Mutations in a minibinder against a response regulator receiver protein

Target, a response regulator receiver protein: MNEPKILVVEDENIVALDIKNRLKKLGYSVPSIASTGEEAIRKAEITSADLVLMDIMLKGDVDGIEAAERIRELYDIPVIYLTAYADEKILERAKLTQPYGYISKPFKEKDLRTNIEMALHKHKMEMKYTEEKNK

Starting minibinder: SEAEDDERISAAVLEVLKYKDAGDDRRAAVAREELIAVVRESGLALERKLRILAYVGYVMGEDPSDEELLAILNQ

Here is the predicted structure of the unmutated complex.
Amino acid sequence: MNEPKILVVEDENIVALDIKNRLKKLGYSVPSIASTGEEAIRKAEITSADLVLMDIMLKGDVDGIEAAERIRELYDIPVIYLTAYADEKILERAKLTQPYGYISKPFKEKDLRTNIEMALHKHKMEMKYTEEKNK
Amino acid sequence: SEAEDDERISAAVLEVLKYKDAGDDRRAAVAREELIAVVRESGLALERKLRILAYVGYVMGEDPSDEELLAILNQ
Repeated sequence: MNEPKILVVEDENIVALDIKNRLKKLGYSVPSIASTGEEAIRKAEITSADLVLMDIMLKGDVDGIEAAERIRELYDIPVIYLTAYADEKILERAKLTQPYGYISKPFKEKDLRTNIEMALHKHKMEMKYTEEKNK
Repeated sequence: SEAEDDERISAAVLEVLKYKDAGDDRRAAVAREELIAVVRESGLALERKLRILAYVGYVMGEDPSDEELLAILNQ
């Protein structure tokens, strides 16, 4: 079986557990949850995550946008932001990181699946193109 | 303990979601009242209580203000 591994990054445990349960219902693997940007960077590598769902509004010294940038640079893992509300300045910062998608809260399981599959497919195609170019 | 409160609240959240997903708005509303009671009586920090209730409100299609959530917790 080849279940995609999704890392959930959310600093409210109840919300993180709800997201994890929804992802598992959809057939994804959630090997870990991270509650800070620093933890997200470490766990993205340790779990060999295929995709990261990143809360844009993380508390702490490393916010969700900074963590997403580091994860993309270090590991080439696609990141989708989870948004409920953010001011325009934060949204503009997020856009500059060119994420693989945004999922607004509240979300439906269909929207979650659709965005994840699109992001995984886009990332796979980008890797395939890079491999062909290097032949 | 905080872990025991998290478990009780998680179970209550799942109950709300069960009825919301089934389109049973009446039972979802009843389950939500139970969730509010569990959160109100928990030992969780106020900030966490507000975030949990805000999240469930968003799941229910609402956008509650902090003032509205504080009023709910103070009932």

All structures and effects on binding described here were predicted computationally, and none was measured.

Variant 1. The starting design, as the first running best, received L17K in helix 1 and Y55L in helix 3. Binder L17 had rested against target D18, while Y55 had contacted target V15 and hydrogen-bonded to D18. The modelled interaction got weaker, and both mutations were dropped. The binder could not be placed reliably, possibly because leucine lacks tyrosine's ring and hydroxyl.

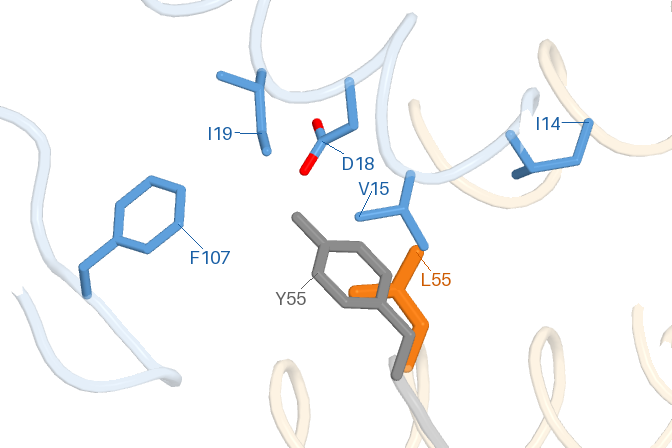
Y55L overlaid on the earlier pose, with the old side chain gray, the new one orange, and target I14, V15, D18, I19 and F107 blue. Dashes in these pictures mark polar contacts in a single prediction; the discussion ignores those that don't recur across predictions.

Variant 2. L14I changed a helix 1 residue that grazed target N21, and E47D shortened a helix 3 residue salt-bridged to target K59. The pair was predicted to be tolerated, without gain, and was not kept. The isoleucine still grazed N21 and the aspartate only just reached K59, suggesting that this salt bridge mattered little.

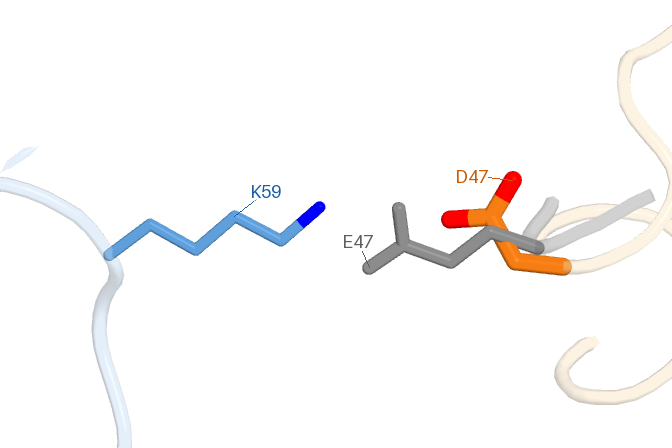
E47D beside target K59.

Variant 3. E47D was combined with R48E, altering helix 3 neighbours that formed salt bridges with target K59 and E12, respectively. This was predicted to weaken binding, and no dependable pose emerged. Since E47D had been tolerated in variant 2, the likelier cause was the negative charge introduced opposite E12.

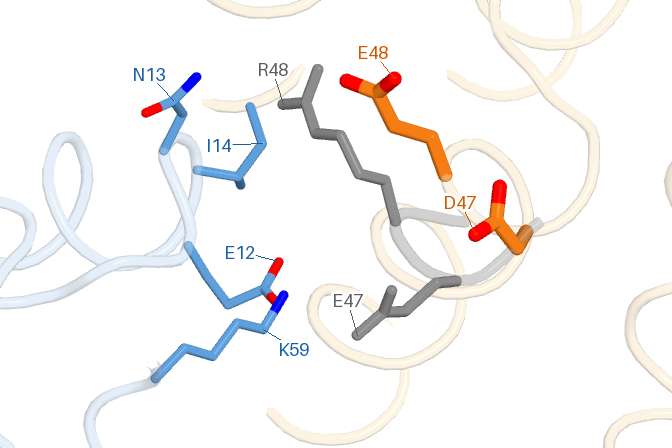
R48E and E47D with target E12, N13, I14 and K59.

Variant 4. R48L replaced the arginine paired with target E12, and Y58F altered the helix 3 tyrosine lying against target P106. The variant was expected to be a weaker binder. Its placement was uncertain, so the missing charge, the missing hydroxyl or both could have been responsible.

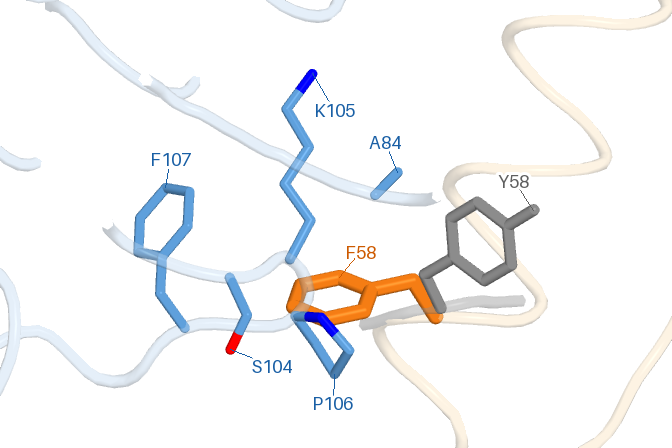
Y58F overlaid on the earlier pose, with target A84, S104, K105, P106 and F107.

Variant 5. R51H and Y58H put histidines into helix 3. R51 had formed salt bridges with target E10 and D11 near the like-charged K59, and Y58 had touched target P106. The pair was predicted to be damaging. No clear binding mode remained, perhaps because the shorter side chains could not reach those partners.

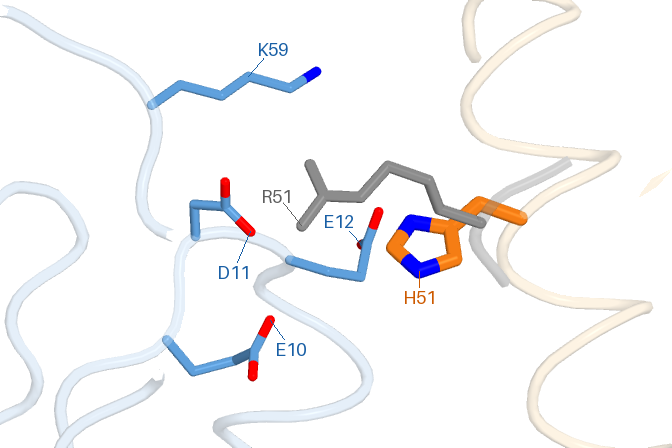
R51H with target E10, D11, E12 and K59.

Variant 6. In helix 1, D6L and L17D changed residues that leaned on target I14 and D18, respectively. The design was predicted to bind more weakly and had no settled pose. An aspartate facing target D18 may have been repelled, although D6L could also have contributed.

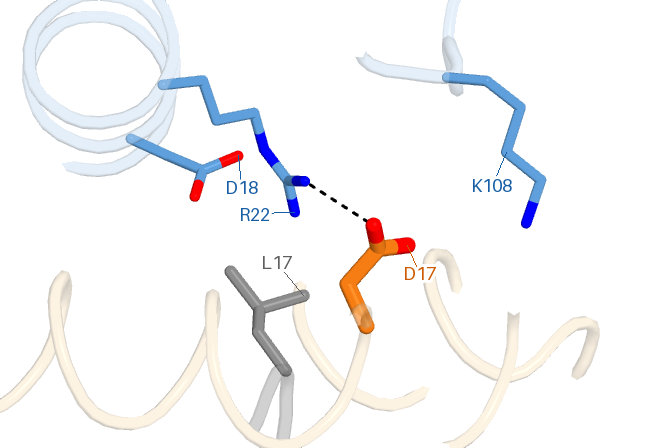
L17D with target D18, R22 and K108.

Variant 7. D6N neutralized the residue beside target I14, while R51H replaced the arginine bridging to target E10 and D11. The modelled interaction weakened, leaving the geometry unresolved. Losing those salt bridges without a compensating contact was one possible explanation.

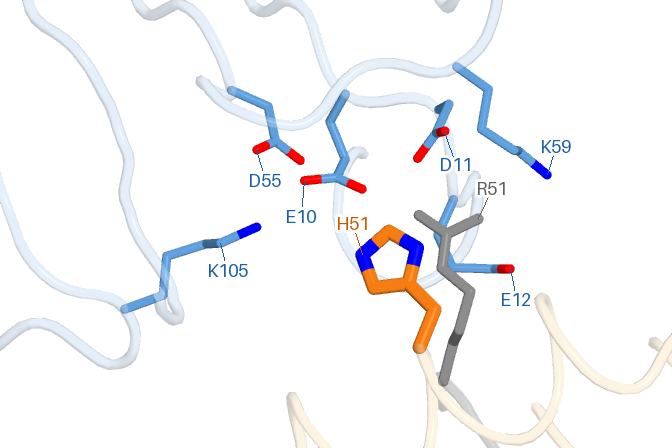
R51H with target E10, D11, E12, D55, K59 and K105.

Variant 8. S10M enlarged a helix 1 residue that brushed target I14 and L17, and R48Q removed the charge paired with target E12. Weaker binding was predicted, with no trustworthy placement. Glutamine cannot form a salt bridge, which may have mattered, as may methionine's bulk.

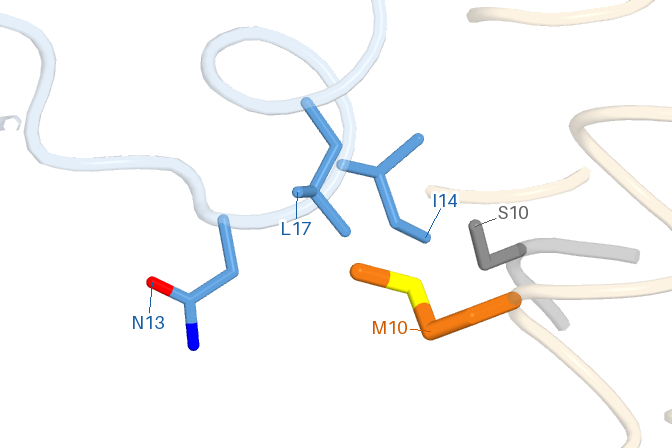
S10M with target N13, I14 and L17.

Variant 9. E47L replaced the partner of target K59, and Y55H replaced the tyrosine against target V15 and D18. Together they were predicted to be damaging, so the starting design remained the running best. The complex was too uncertain to interpret, though histidine may have covered V15 less well.

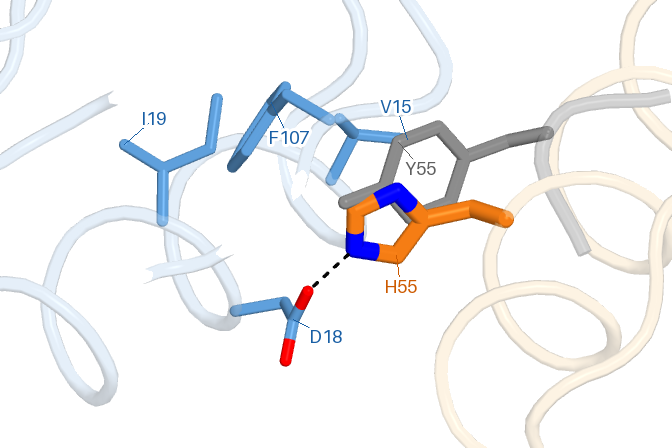
Y55H with target V15, D18, I19 and F107.

Variant 10. V13F and R51Y introduced aromatic rings into helices 1 and 3. V13 had touched target I14, and R51 had bridged to target E10 and D11 close to K59. The modelled interaction got much stronger, and this variant became the running best. In a shifted pose, F13 spread across target I14, L17 and D18, while Y51 lay against target E12 and V15. Binder L14 now met target L17, binder L17 met target N21, and binder D6 approached the like-charged target E12. Binder I9 left target I14, E47 lost its bridge to target K59, and D21 moved away from the like-charged target E109. Broader nonpolar packing and the relief of some repulsion probably outweighed the lost salt bridges, but neither mutation could be credited alone.

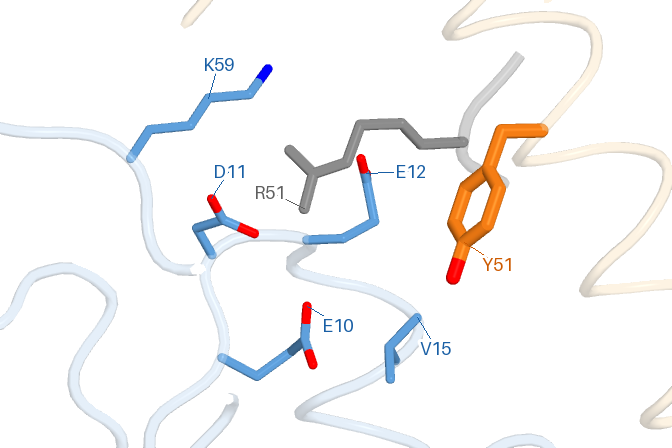
R51Y with target E10, D11, E12, V15 and K59.

Variant 11. The new running best received S10G and Y58H. S10 had skimmed target N13 and L17, while Y58 had contacted target P106 and hydrogen-bonded to the backbone of F107. The mutations were predicted to weaken binding and were discarded. Glycine kept the light contacts, and histidine retained P106 but lost the hydrogen bond. That loss, or glycine's tendency to loosen helices, could explain the result.

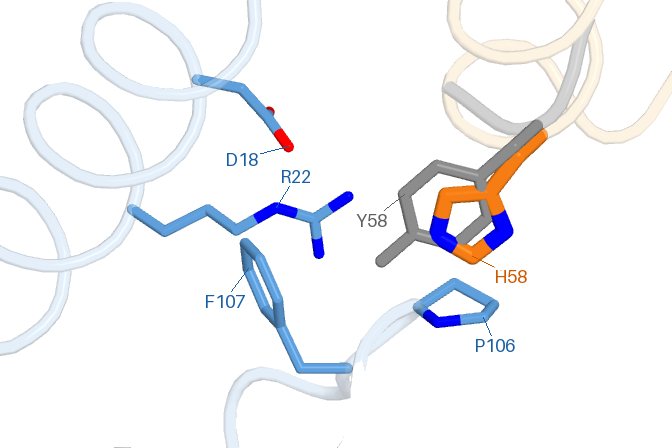
Y58H with target D18, R22, P106 and F107.

Variant 12. R48E and Y51E replaced the arginine bridged to target E12 and the ring covering target E12 and V15. The result was expected to be a far weaker binder. E48 made no lasting target contact and E51 sat near E12, although binder S10 gained a hydrogen bond to target N13 and D6 moved clear of E12. Exchanging attraction and packing for repulsion was the likely cost.

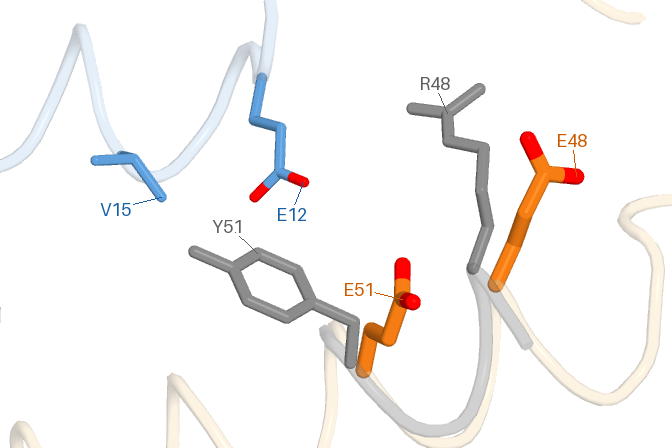
Y51E and R48E with target E12 and V15.

Variant 13. L17F enlarged the binder residue against target N21, and R48K changed the partner of target E12 while preserving its charge. Predicted binding fell sharply, and no reliable arrangement was found. Lysine may not have reproduced arginine's reach and hydrogen bonding, or phenylalanine may have crowded N21.

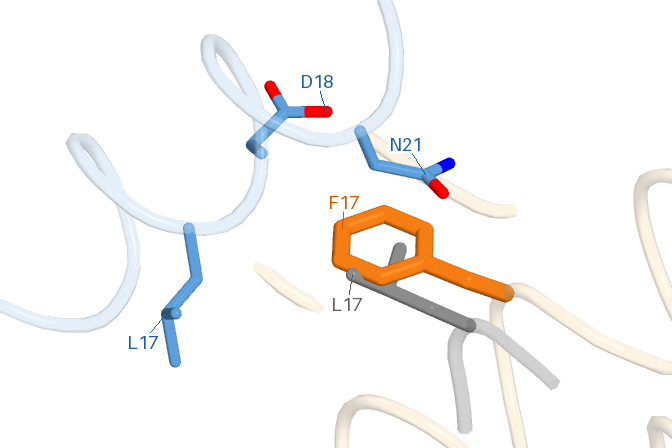
Binder L17F with target L17, D18 and N21.

Variant 14. Helix 3 received I52K and Y55F. I52 had touched target I14, and Y55 had covered target I14, V15 and D18, hydrogen-bonding to the last. The variant was predicted to bind more weakly. K52 kept the I14 contact and added a salt bridge to target E12 and a hydrogen bond to target N13, which also bonded to binder D6 and S10. F55 kept its packing but lost the bond to D18. The new polar contacts apparently did not repay that loss or the cost of placing a charge beside I14.

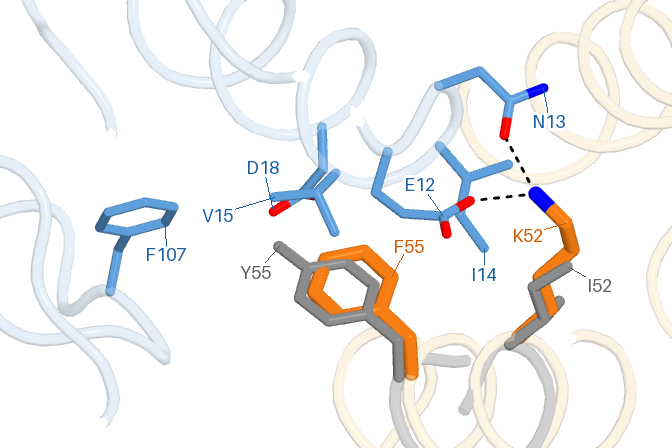
Y55F and I52K with target E12, N13, I14, V15, D18 and F107.

Variant 15. D21E lengthened a helix 1 residue that hydrogen-bonded to target N21 and formed a salt bridge with K25. Y55G removed the side chain over target I14, V15 and D18. The combination was predicted to be severely damaging, with no credible pose. The gap left by the tyrosine was a plausible cause, though D21E was not tested separately.

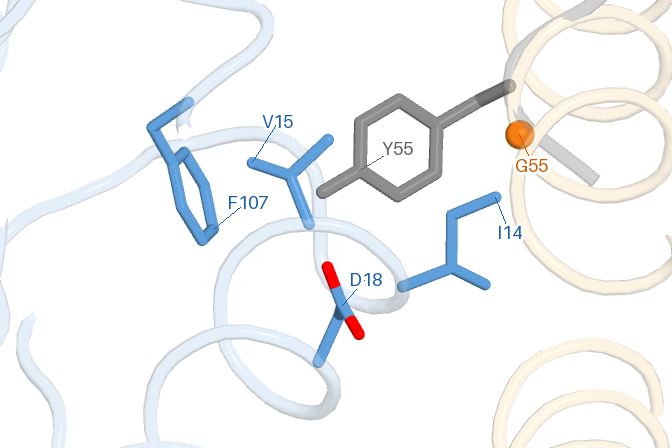
Y55G overlaid on the earlier pose, with target I14, V15, D18 and F107.

Variant 16. D6Q removed the negative charge near target E12, and L44Y changed a loop residue without a consistent target contact. Predicted binding was essentially unchanged, and neither was kept. Q6 lay against target N13, binder S10 hydrogen-bonded to that residue, and Y44 stayed unengaged. The repulsion at binder position 6 therefore seemed minor.

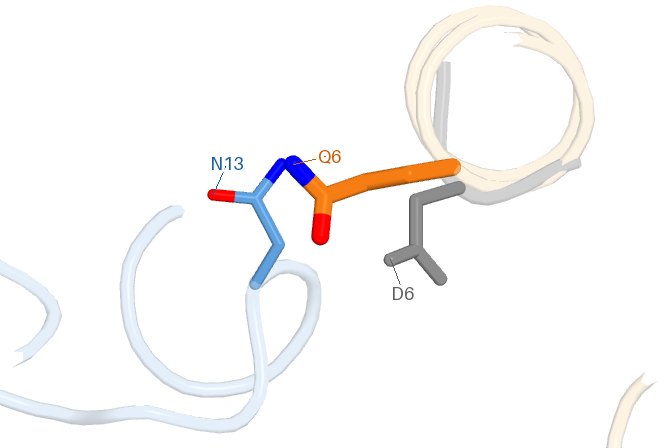
D6Q beside target N13.

Variant 17. F13Y added a hydroxyl to the ring on target I14, L17 and D18, while Y51F removed one from the ring on target E12 and V15. The modelled interaction became much weaker. Both rings kept their partners, and Y13 even gained a hydrogen bond to D18, so the contacts did not explain the decline.

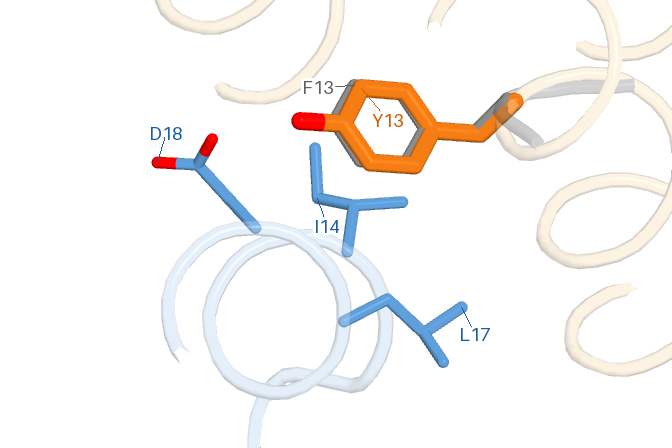
F13Y with target I14, L17 and D18.

Variant 18. E67D and L69S altered helix 4 residues that had no persistent contact with the target. The pair was predicted to be advantageous and was carried into the running best. Neither new residue engaged the target, so any benefit was presumably indirect.

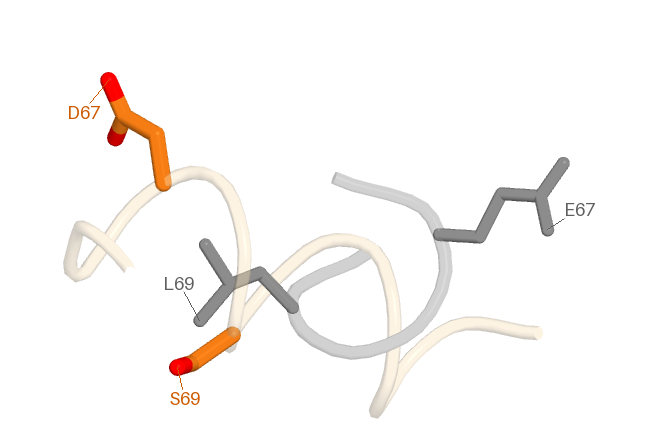
E67D and L69S, with the old binder overlaid on the new pose and no target residue close enough to draw.

Variant 19. S10W enlarged the serine lightly touching target N13 and L17, and Y55M replaced the tyrosine on target I14, V15 and D18. This design was predicted to bind far more weakly than the running best, and its position was left in doubt. Tryptophan may have been too bulky, and methionine could not supply the hydroxyl that had bonded to D18.

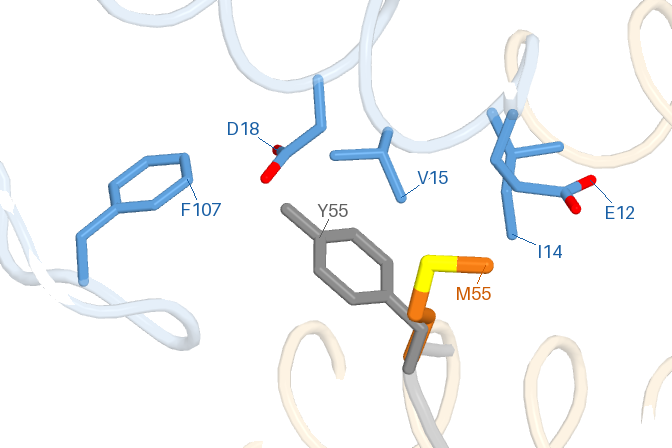
Y55M overlaid on the earlier pose, with target E12, I14, V15, D18 and F107.

The best design overall was variant 18, carrying V13F, R51Y, E67D and L69S. Its interface was modelled with confidence, and it was expected to be a much stronger binder than the starting design.

Final sequence: SEAEDDERISAAFLEVLKYKDAGDDRRAAVAREELIAVVRESGLALERKLYILAYVGYVMGEDPSDDESLAILNQ

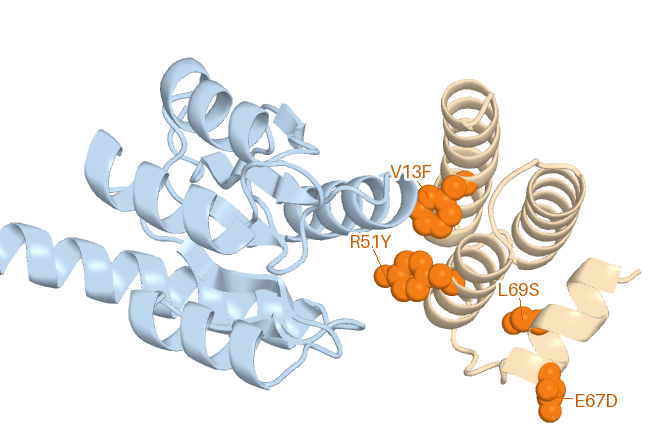
The final complex, with the target pale blue, the binder pale orange and the side chains that differ from the start as orange spheres.

The predictions favored aromatic and aliphatic side chains from binder helices 1 and 3 covering the target from E12 to D18. Binder F13 and Y51, introduced together, lay over this stretch alongside L14, I52 and Y55. Specific polar contacts surrounded that packing: binder R48 paired with target E12, Y55 bonded to target D18, and Y58 rested on target P106 while bonding to the F107 backbone. Further along helix 1, binder L17 met target N21, and D21 engaged target N21 and K25.

On this evidence, the predictions favored keeping phenylalanine at binder position 13, arginine at 48, a nonpolar residue at 52 and tyrosines at 51, 55 and 58, along with the unexplained D67 and S69 pair. They disfavored acidic residues at 48 and 51, the combined F13Y and Y51F exchange, and every variant that replaced R48, Y55 or Y58, even conservatively. Added hydrogen bonds did not reliably improve predicted binding. Because all mutations came in pairs, these preferences for individual positions remained inferences.